# What a nanobody needs against a Coriobacteriia phosphoesterase

The surface at issue is a mixed patch on a phosphoesterase from Coriobacteriia. A helix offers oily leucines beside charged residues, and neighboring strands and loops add small hydrophobic residues, exposed backbone and a few acids. A binder here has to fill greasy ground and answer charge at the same time.

The structures and the effects on binding described below were all computed, not measured, so whether any of these designs really binds is unknown.

Target sequence: MLVGLVSDTHGTLPSGVARVFSRCQRILHAGDVGSLEVLRELESIAPADAVAGNMDGALTGVLDELLRVTLAGANVIVAHRLEEALRAHRASPADVLVVGHTHVPMVERREGVLVVNPGSVSRPRSAAGATVGVLEIAARGAIARIVAV

Starting nanobody: DVQLVESGGGLVHPGGSLRLSCAASGRTFSIFAEGWFRQAPGKDREFVAAIIVVFEKTYYADSVQGRFTISRDNDKNSVYLQMNSLKPEDTAVYYCAASPKYRSQFEISDFDYWGRGTQVTVSS

The predicted pose of the binder on its target:
């Protein structure tokens, strides 16, 4: 199962995202969405779930701050901040944490769980520039990759 | 503060059609997603169809894909379920449900408002 990972769009979704996500069955947005138009664009590609980020004040009535989803048998936590995702993981363990906020892409293991930050598509803070993630969930486990857009 | 009232249920022969309606009243501007669930005797309530109101994006359970169509009339604050090619296994109480939040996974716990249900019976 292929899952598109995106974060920190701040109201803008570059056209390259649709190409990278074209084979994804699901999309997860880790917050700072910026506007409902971003969600509309993601939904045109695949079913999308999103959390509110710290800049999403106008969307807090519409978006939850943390989501738990099961995808191809894997438990995934989505939260904007890593600390919130880790706290939820300690309370009820997951297989993958998807986070944002820093605008810096990251794939690493912490506390026995895969942690993925896809970076920012609109306001990157790394030499990689605008990025997204792709999560592959298989019987043997989950792996993630960062992709420039 | 949202009230949902279903109508249009009844008895139909296999292969027949019915159209369910769900009228919403109260603070309807806060509804972000609407849908239909069903419960057959002795079974758990299950998802049938949903619409994300703002995006007009529709979702269907596999068991009804291609036979059922969900639609919405924004002026009447009403959602409809057109059910074609009905089978005996479609016999259930059908419930309208609404959520004030963005959803793309449609679990019972994701919906805050529920109607009382309308009976659909598919029998020879």
């Amino acid at each position: 199962m292929l899952v598109g990972l995106v974060s920190d769009t701040h109201g803008t979704l570059p056209s390259g995202v649709a190409r990278v996500f074209s084979r994804c069955q699901r999309i997860l947005h880790a917050g700072d969405v910026g506007s409902l138009e971003v969600l509309r664009e993601l939904e045109s590609i695949a079913p999308a779930d999103a959390v509110a980020g710290n800049m999403d004040g106008a969307l807090t009535g519409v978006l939850d701050e943390l989501l738990r989803v099961t995808l191809a048998g894997a438990n995934v936590i989505v939260a904007h901040r890593l600390e919130e995702a880790l706290r939820a993981h300690r309370a009820s363990p997951a297989d993958v944490l998807v986070v944002g906020h820093t605008h810096v892409p990251m794939v690493e293991r912490r506390e026995g769980v895969l942690v993925v930050n896809p970076g920012s598509v609109s306001r990157p803070r790394s030499a990689a520039g605008a990025t997204v993630g792709v999560l592959e969930i298989a019987a043997r486990g989950a792996i993630a990759r960062i992709v420039a857009v | 503060d949202v009230q949902l009232v279903e109508s249009g249920g009844g008895l139909v022969h296999p292969g027949g059609s019915l159209r369910l309606s769900c009228a919403a009243s109260g603070r309807t501007f806060s509804i972000f997603a609407e849908g239909w669930f069903r419960q057959a005797p002795g079974k758990d309530r299950e998802f049938v169809a949903a619409i994300i109101v703002v995006f007009e994006k529709t979702y269907y359970a596999d068991s009804v894909q291609g036979r059922f169509t969900i639609s919405r009339d924004n002026d009447k604050n009403s959602v409809y379920l057109q059910m074609n090619s009905l089978k005996p296994e479609d016999t259930a109480v059908y419930y309208c449900a609404a959520s004030p939040k963005y959803r793309s996974q449609f679990e019972i716990s994701d919906f805050d408002y529920w109607g009382r249900g309308t009976q659909v019976t598919v029998s020879s």

Numbering runs sequentially along each chain as shown, so the nanobody positions are not in a standard antibody scheme. On the target, L36, L39, R40 and E43 lie on the helix, with T60 in another helical stretch. R26, A48, D49, A50, L67 and V69 are in strands, while P47, G61, V62, L63 and D64 are in loops. The model could not place the starting nanobody with confidence, so its contacts are unknown.

## F to I at position 55, S to D at position 104

The first variant changed F to I at position 55, in the binder's CDR2, and S to D at position 104, in CDR3. It was less likely to bind, by the model, and the starting nanobody stayed the working design. Neither the old nor the new side chains had a trustworthy placement, so contacts cannot explain the predicted loss or divide it between the two substitutions.

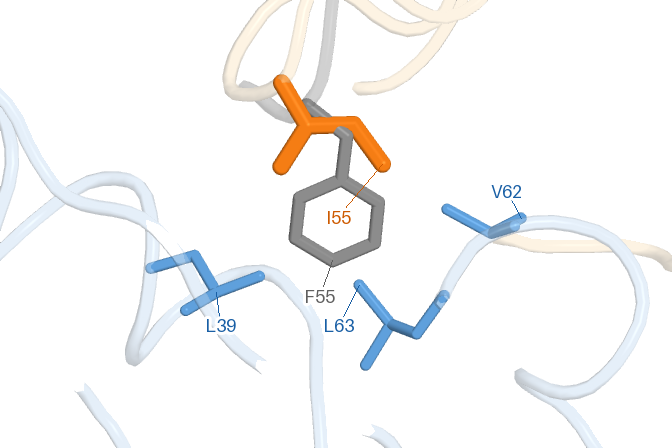
F to I at position 55, with the old side chain in gray, the new one in orange and target residues L39, V62 and L63 in blue. In every panel, a dashed line is a polar contact in that particular model; a bond that most other predictions lack is treated as absent in the text.

## P to F at position 100, R to S at position 103

Both substitutions fell in CDR3: P to F at position 100 and R to S at position 103. Predicted binding was improved, and the variant became the working design. The binder's F100 now grazed the target's G61 and V62, and its S103 came lightly against D49. Those touches are too faint to account for the gain with any confidence, and the earlier contacts were unknown. The two changes arrived together, so neither can claim the credit.

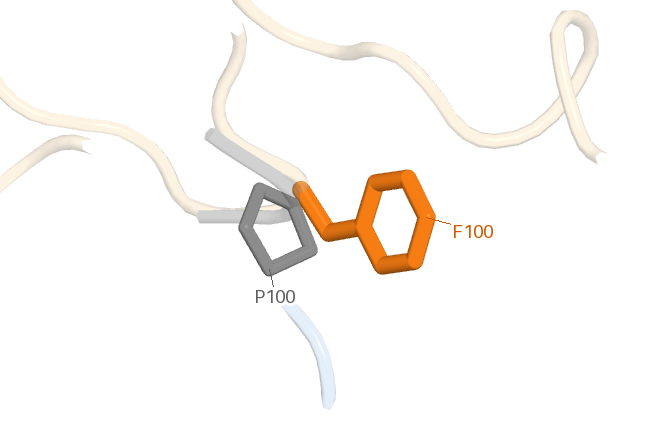
P to F at position 100, with no target residue close enough to be drawn.

## F to V at position 55, Y to I at position 102

This variant took F to V at position 55 in CDR2 and Y to I at position 102 in CDR3. It was strongly disfavored by the calculation and was dropped. In the working design, F55 had lain against L39, R40 and E43 of the target helix. Y102 had been busier still, touching L39, E43, A48, D49 and L63, with hydrogen bonds to E43, to the backbone of A48 and, backbone to backbone, with V62. The variant had no reliable placement, so none of these contacts could be counted on. Loss of two aromatic side chains probably hurt, but this pair cannot say which mattered more.

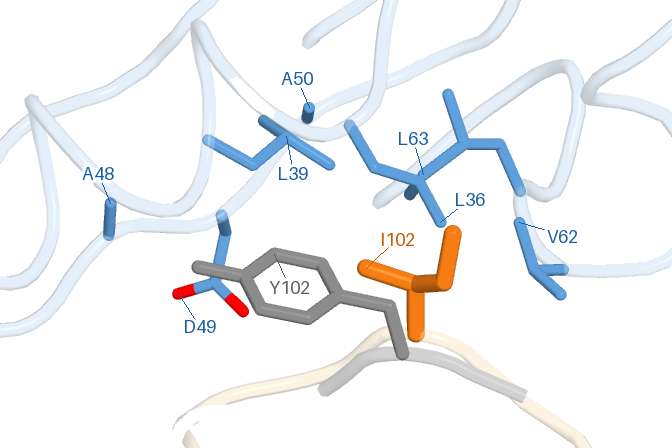
Y to I at position 102, with the variant laid onto the earlier design's pose and target residues L36, L39, A48, D49, A50, V62 and L63 drawn.

## F to L at position 100, Q to I at position 105

Two CDR3 residues changed here, F to L at position 100 and Q to I at position 105. The calculation disfavored the variant, and the working design stood. L100 kept the same light touch on the target's G61 and V62. I105 still met V69 and also reached D49, while the binder's F55 gained contact with L36. On contacts alone this looks no poorer than before. One possible reason for the predicted loss is that isoleucine has no polar group to offer the charged D49, though the change at position 100 may also have contributed.

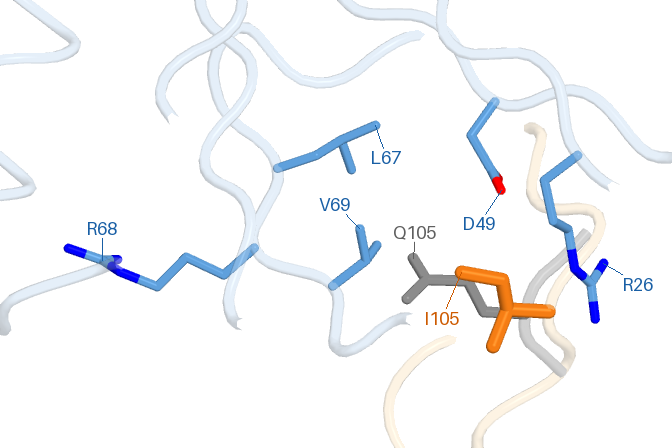
Q to I at position 105, with target residues R26, D49, L67, R68 and V69 drawn.

## Y to I at position 102

Next, Y to I at position 102 in CDR3 was tried alone. A large predicted loss followed, and the substitution was not kept. The tyrosine had combined contacts on the target's L39, E43, A48, D49 and L63 with the hydrogen bonds to E43 and A48, and the variant again had no dependable pose. Isoleucine is oily but has neither an aromatic ring nor a hydroxyl, which likely explains why it could not stand in. This single change was enough for a severe predicted loss without any help from position 55.

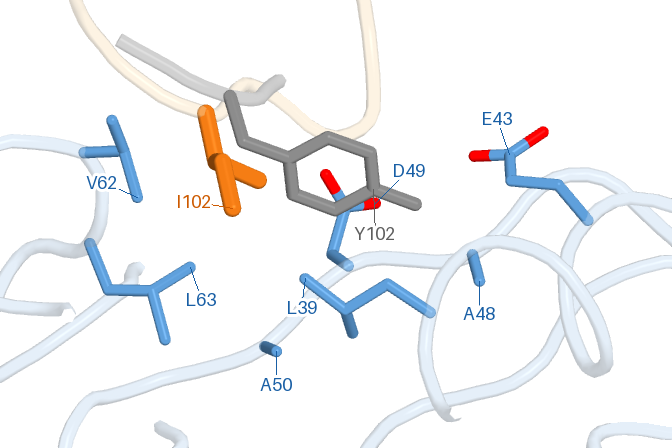
Y to I at position 102, with the variant laid onto the earlier design's pose and target residues L39, E43, A48, D49, A50, V62 and L63 drawn.

## F to V at position 32

In CDR1, F to V at position 32 was the only substitution. Predicted binding was reduced, and the working design kept its phenylalanine. F32 had rested against the target's L36 and V62, two hydrophobic residues; V32 had no confident placement against either. Valine is also hydrophobic, so its smaller size is the likelier problem.

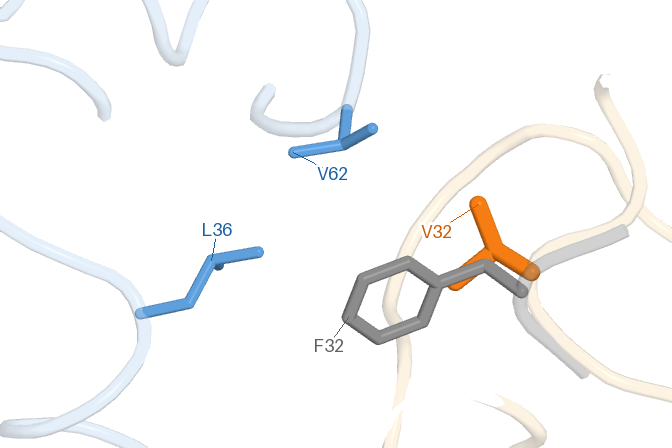
F to V at position 32, with target residues L36 and V62 drawn.

## F to M at position 32, Q to R at position 105

The next variant paired F to M at position 32 in CDR1 with Q to R at position 105 in CDR3. It was more likely to bind, by the model, and both substitutions were carried forward. M32 held on to V62 but gave up L36, which the binder's F55 now touched. R105 kept Q105's contact with V69 and added D49, including a salt bridge. Y102 lost its own contact with D49. The new pairing of opposite charges is a plausible source of the gain, but the methionine came along with it and its share is unknown.

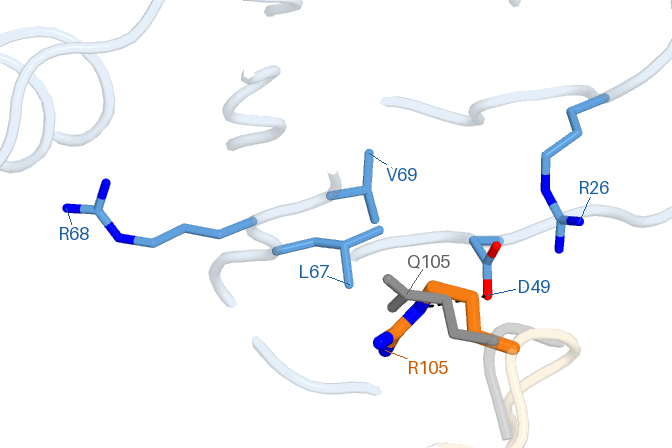
Q to R at position 105, with target residues R26, D49, L67, R68 and V69 drawn.

## V to P at position 54

V to P at position 54, in CDR2, was tested by itself. The calculation favored it, and proline entered the working design. V54 had made no lasting contact with the target, whereas P54 formed a hydrogen bond through its backbone to R40. Elsewhere, the binder's S104 lost a hydrogen bond to D49. The new bond may have helped, but the contacts do not prove that it produced the gain.

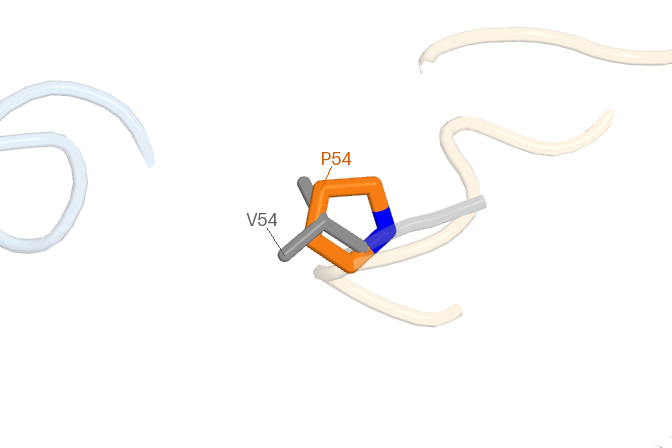
V to P at position 54, with no target residue close enough to be drawn.

## E to G at position 56, I to V at position 108

Here E became G at position 56 in CDR2, and I became V at position 108 in CDR3. Predicted binding was essentially unchanged, and the working design was left alone. None of the four side chains, old or new, held a stable contact with the target, which fits the flat result.

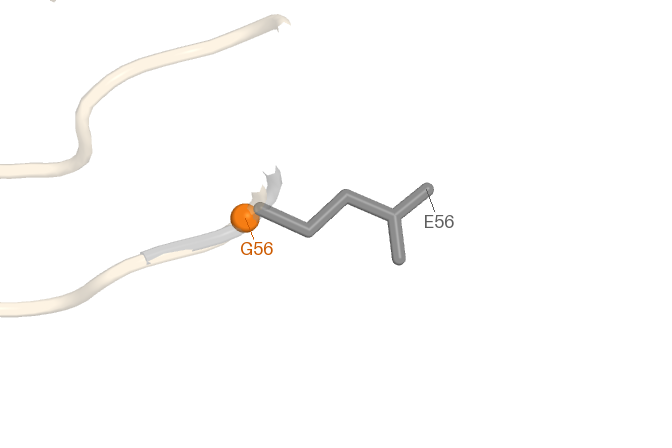
E to G at position 56, with no target residue close enough to be drawn.

## F to S at position 29, E to G at position 56

This time E to G at position 56 in CDR2 was joined by F to S at position 29 in CDR1. The model saw no real difference in binding, and neither substitution was adopted. Position 29 went from a large aromatic to a small polar residue, yet neither version met the target consistently, and the same was true at position 56.

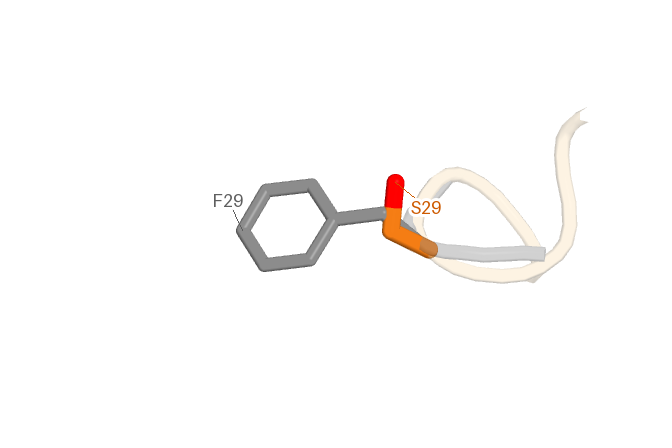
F to S at position 29, with no target residue close enough to be drawn.

## E to S at position 34, D to A at position 112

E to S at position 34 in CDR1 and D to A at position 112 in CDR3 each removed an acid from the binder. The variant was about as likely to bind as before, by the model, so the working design did not change. Neither position touched the target in a lasting way. M32 did pick up L36, and S104 a hydrogen bond to D49, but these additions brought no predicted gain.

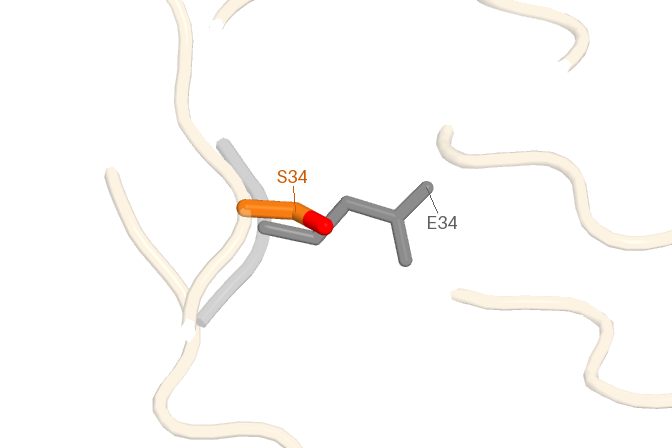
E to S at position 34, with no target residue close enough to be drawn.

## F to S at position 29

F to S at position 29 in CDR1 was then made alone. Predicted binding held level, and the phenylalanine stayed. With no steady contact before or after, the likely reading is that this side chain does little at the interface.

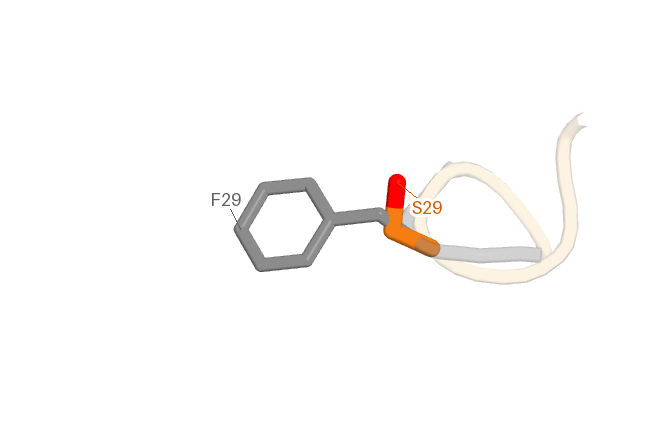
F to S at position 29, with no target residue close enough to be drawn.

## F to N at position 55

Position 55 in CDR2 changed from F to N, with nothing else altered. The result was a large predicted loss, and the variant was set aside. By this stage F55 covered L36, L39, R40 and E43 on the target helix, and N55 had no confident placement there. Asparagine is small and polar, a poor replacement for an aromatic ring beside two leucines.

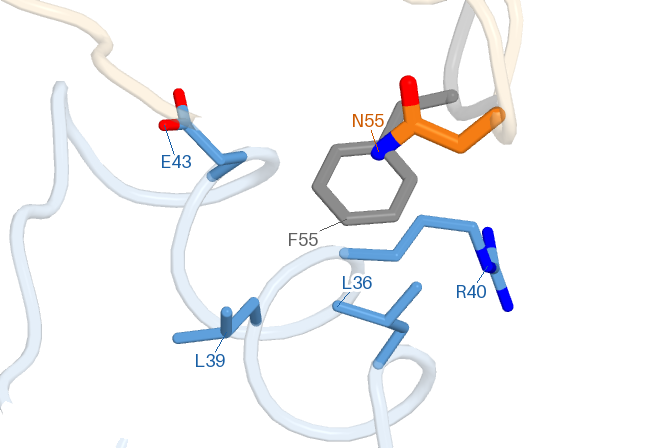
F to N at position 55, with target residues L36, L39, R40 and E43 drawn.

## E to S at position 34, E to G at position 107

E to S at position 34 in CDR1 returned, now with E to G at position 107 in CDR3. The calculation neither favored nor disfavored the pair, and the working design stayed put. Neither position made a durable contact with the target in either form. M32 again gained L36 and S104 again gained a hydrogen bond to D49, with no predicted benefit.

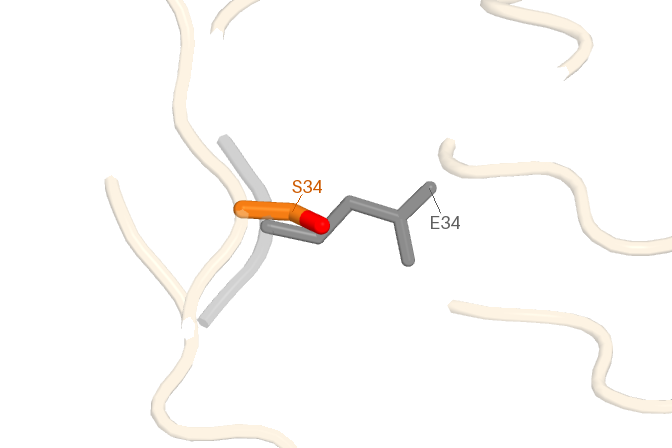
E to S at position 34, with no target residue close enough to be drawn.

## F to P at position 55

F to P at position 55 in CDR2 was another lone substitution. It was far less likely to bind, by the model, and was rejected. The contacts at stake were F55's with L36, L39, R40 and E43, and P55 had no reliable pose to replace them. Proline is nonpolar, but it is smaller than phenylalanine and not aromatic, which probably left the leucines poorly covered.

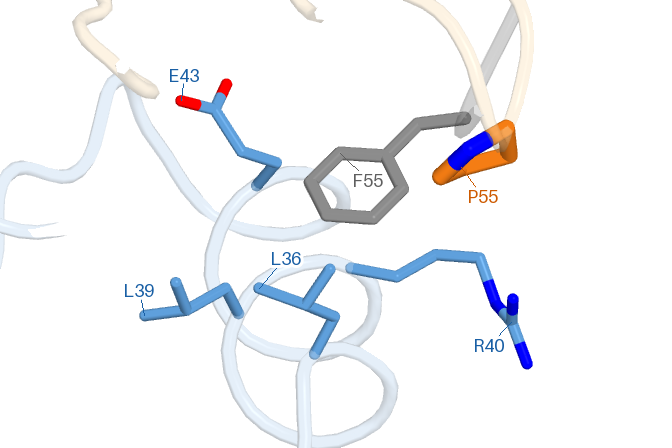
F to P at position 55, with target residues L36, L39, R40 and E43 drawn.

## S to M at position 104, R to K at position 105

Two neighbors in CDR3 changed together, S to M at position 104 and R to K at position 105. The calculation strongly disfavored the variant, and the working design kept both original residues. S104 had hydrogen-bonded to the target's R26 and to the backbone of A48 while touching P47. M104 instead lay against E43, P47 and D49, with a hydrogen bond from its backbone to D49. K105 touched L67 but lost R105's contacts with D49 and V69, along with the salt bridge. M32 gained L36, while I52 lost E43 and Y59 lost P47. The lost polar and charged contacts likely mattered, though the two substitutions cannot be separated.

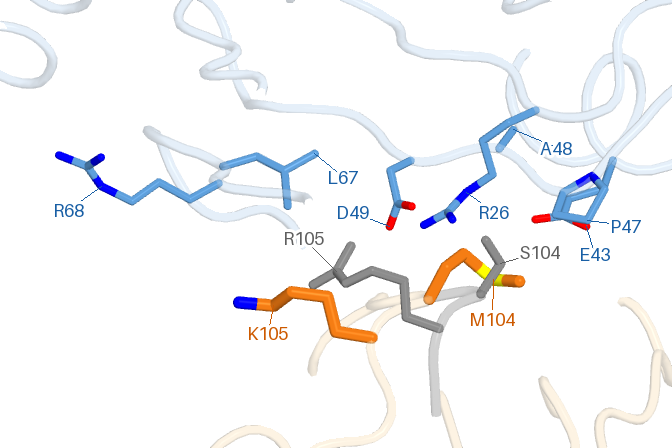
S to M at position 104 and R to K at position 105, with target residues R26, E43, P47, A48, D49, L67 and R68 drawn.

## I to V at position 108, S to E at position 109

Further along CDR3, I to V at position 108 was combined with S to E at position 109. Predicted binding was unchanged, and the working design remained as it was. Neither residue had a settled contact with the target before or after, so even a new negative charge at position 109 made no visible difference.

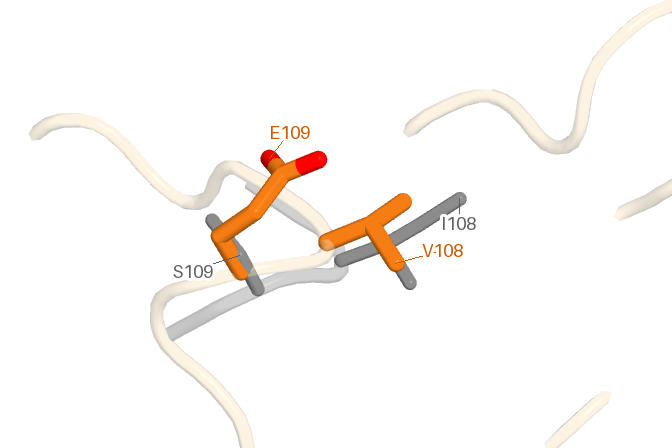
I to V at position 108 and S to E at position 109, with no target residue close enough to be drawn.

## P to D at position 54, K to R at position 57

Both substitutions in this variant were in CDR2: P to D at position 54 and K to R at position 57. A large predicted loss resulted, and neither was kept. D54 retained the backbone hydrogen bond to the target's R40, and R57 retained both the salt bridge with E43 and the hydrogen bond to that residue's backbone. The listed contacts therefore do not explain the loss, nor can it be assigned to one substitution.

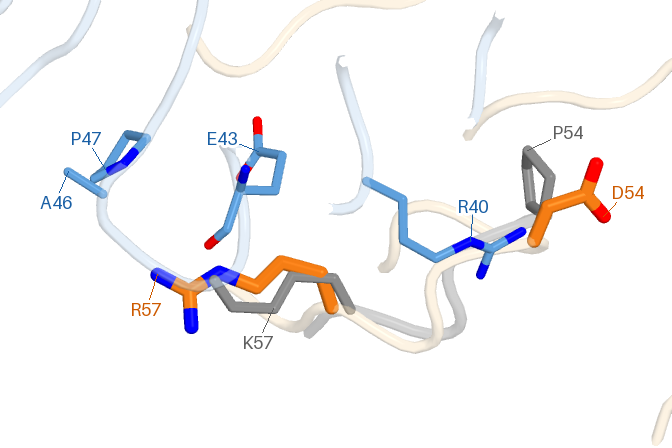
P to D at position 54 and K to R at position 57, with target residues R40, E43, A46 and P47 drawn.

## The final design

The best design overall was the one reached with V to P at position 54. It also carried F to M at 32, P to F at 100, R to S at 103 and Q to R at 105. The calculation strongly favored it over the starting nanobody, with moderate confidence in the modelled interface.

Final nanobody: DVQLVESGGGLVHPGGSLRLSCAASGRTFSIMAEGWFRQAPGKDREFVAAIIVPFEKTYYADSVQGRFTISRDNDKNSVYLQMNSLKPEDTAVYYCAASFKYSSRFEISDFDYWGRGTQVTVSS

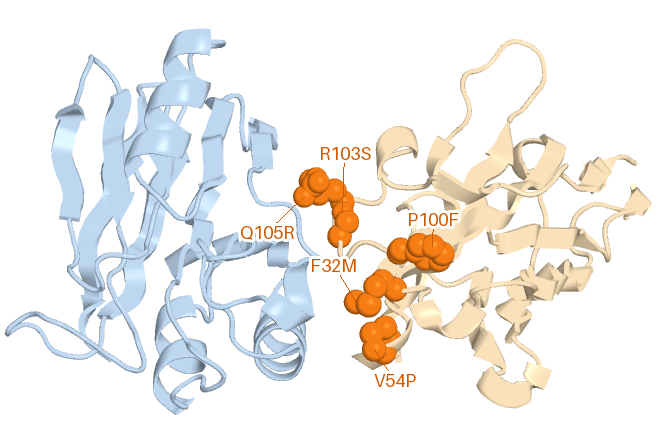
The whole final complex, with the target in pale blue, the binder in pale orange and the side chains that differ from the start as orange spheres.

## What this target wants from a binder

The predictions favor aromatic anchors at binder positions 55 and 102. F55 covers the target's L36, L39, R40 and E43; asparagine or proline there brought a large predicted loss on its own, and isoleucine and valine fared badly in pairs. Y102 joins hydrophobic contact to hydrogen bonds with E43 and A48, and isoleucine alone could not replace it.

Position 32 seems to want a sizeable hydrophobic side chain facing V62. Phenylalanine and methionine both appeared in favored designs, while valine alone was disfavored.

Charge should be matched. Arginine at 105, facing D49, is the best-supported choice, although its gain and the losses with isoleucine and lysine all came in paired changes. K57 pairs with E43, and K101, never varied, pairs with D64. At position 104, small, polar serine suits R26 and the backbone of A48; aspartate and methionine did worse, but only alongside other changes. Proline at 54 was favored over valine, for reasons the contacts only partly suggest.

Positions 29, 34, 56, 107, 108, 109 and 112 made no steady contact, and the changes tried there left predicted binding level, though only position 29 was tested alone. For this patch, the predictions favor keeping the aromatic anchors and matched charges, and avoiding small or non-aromatic replacements at 55 and 102.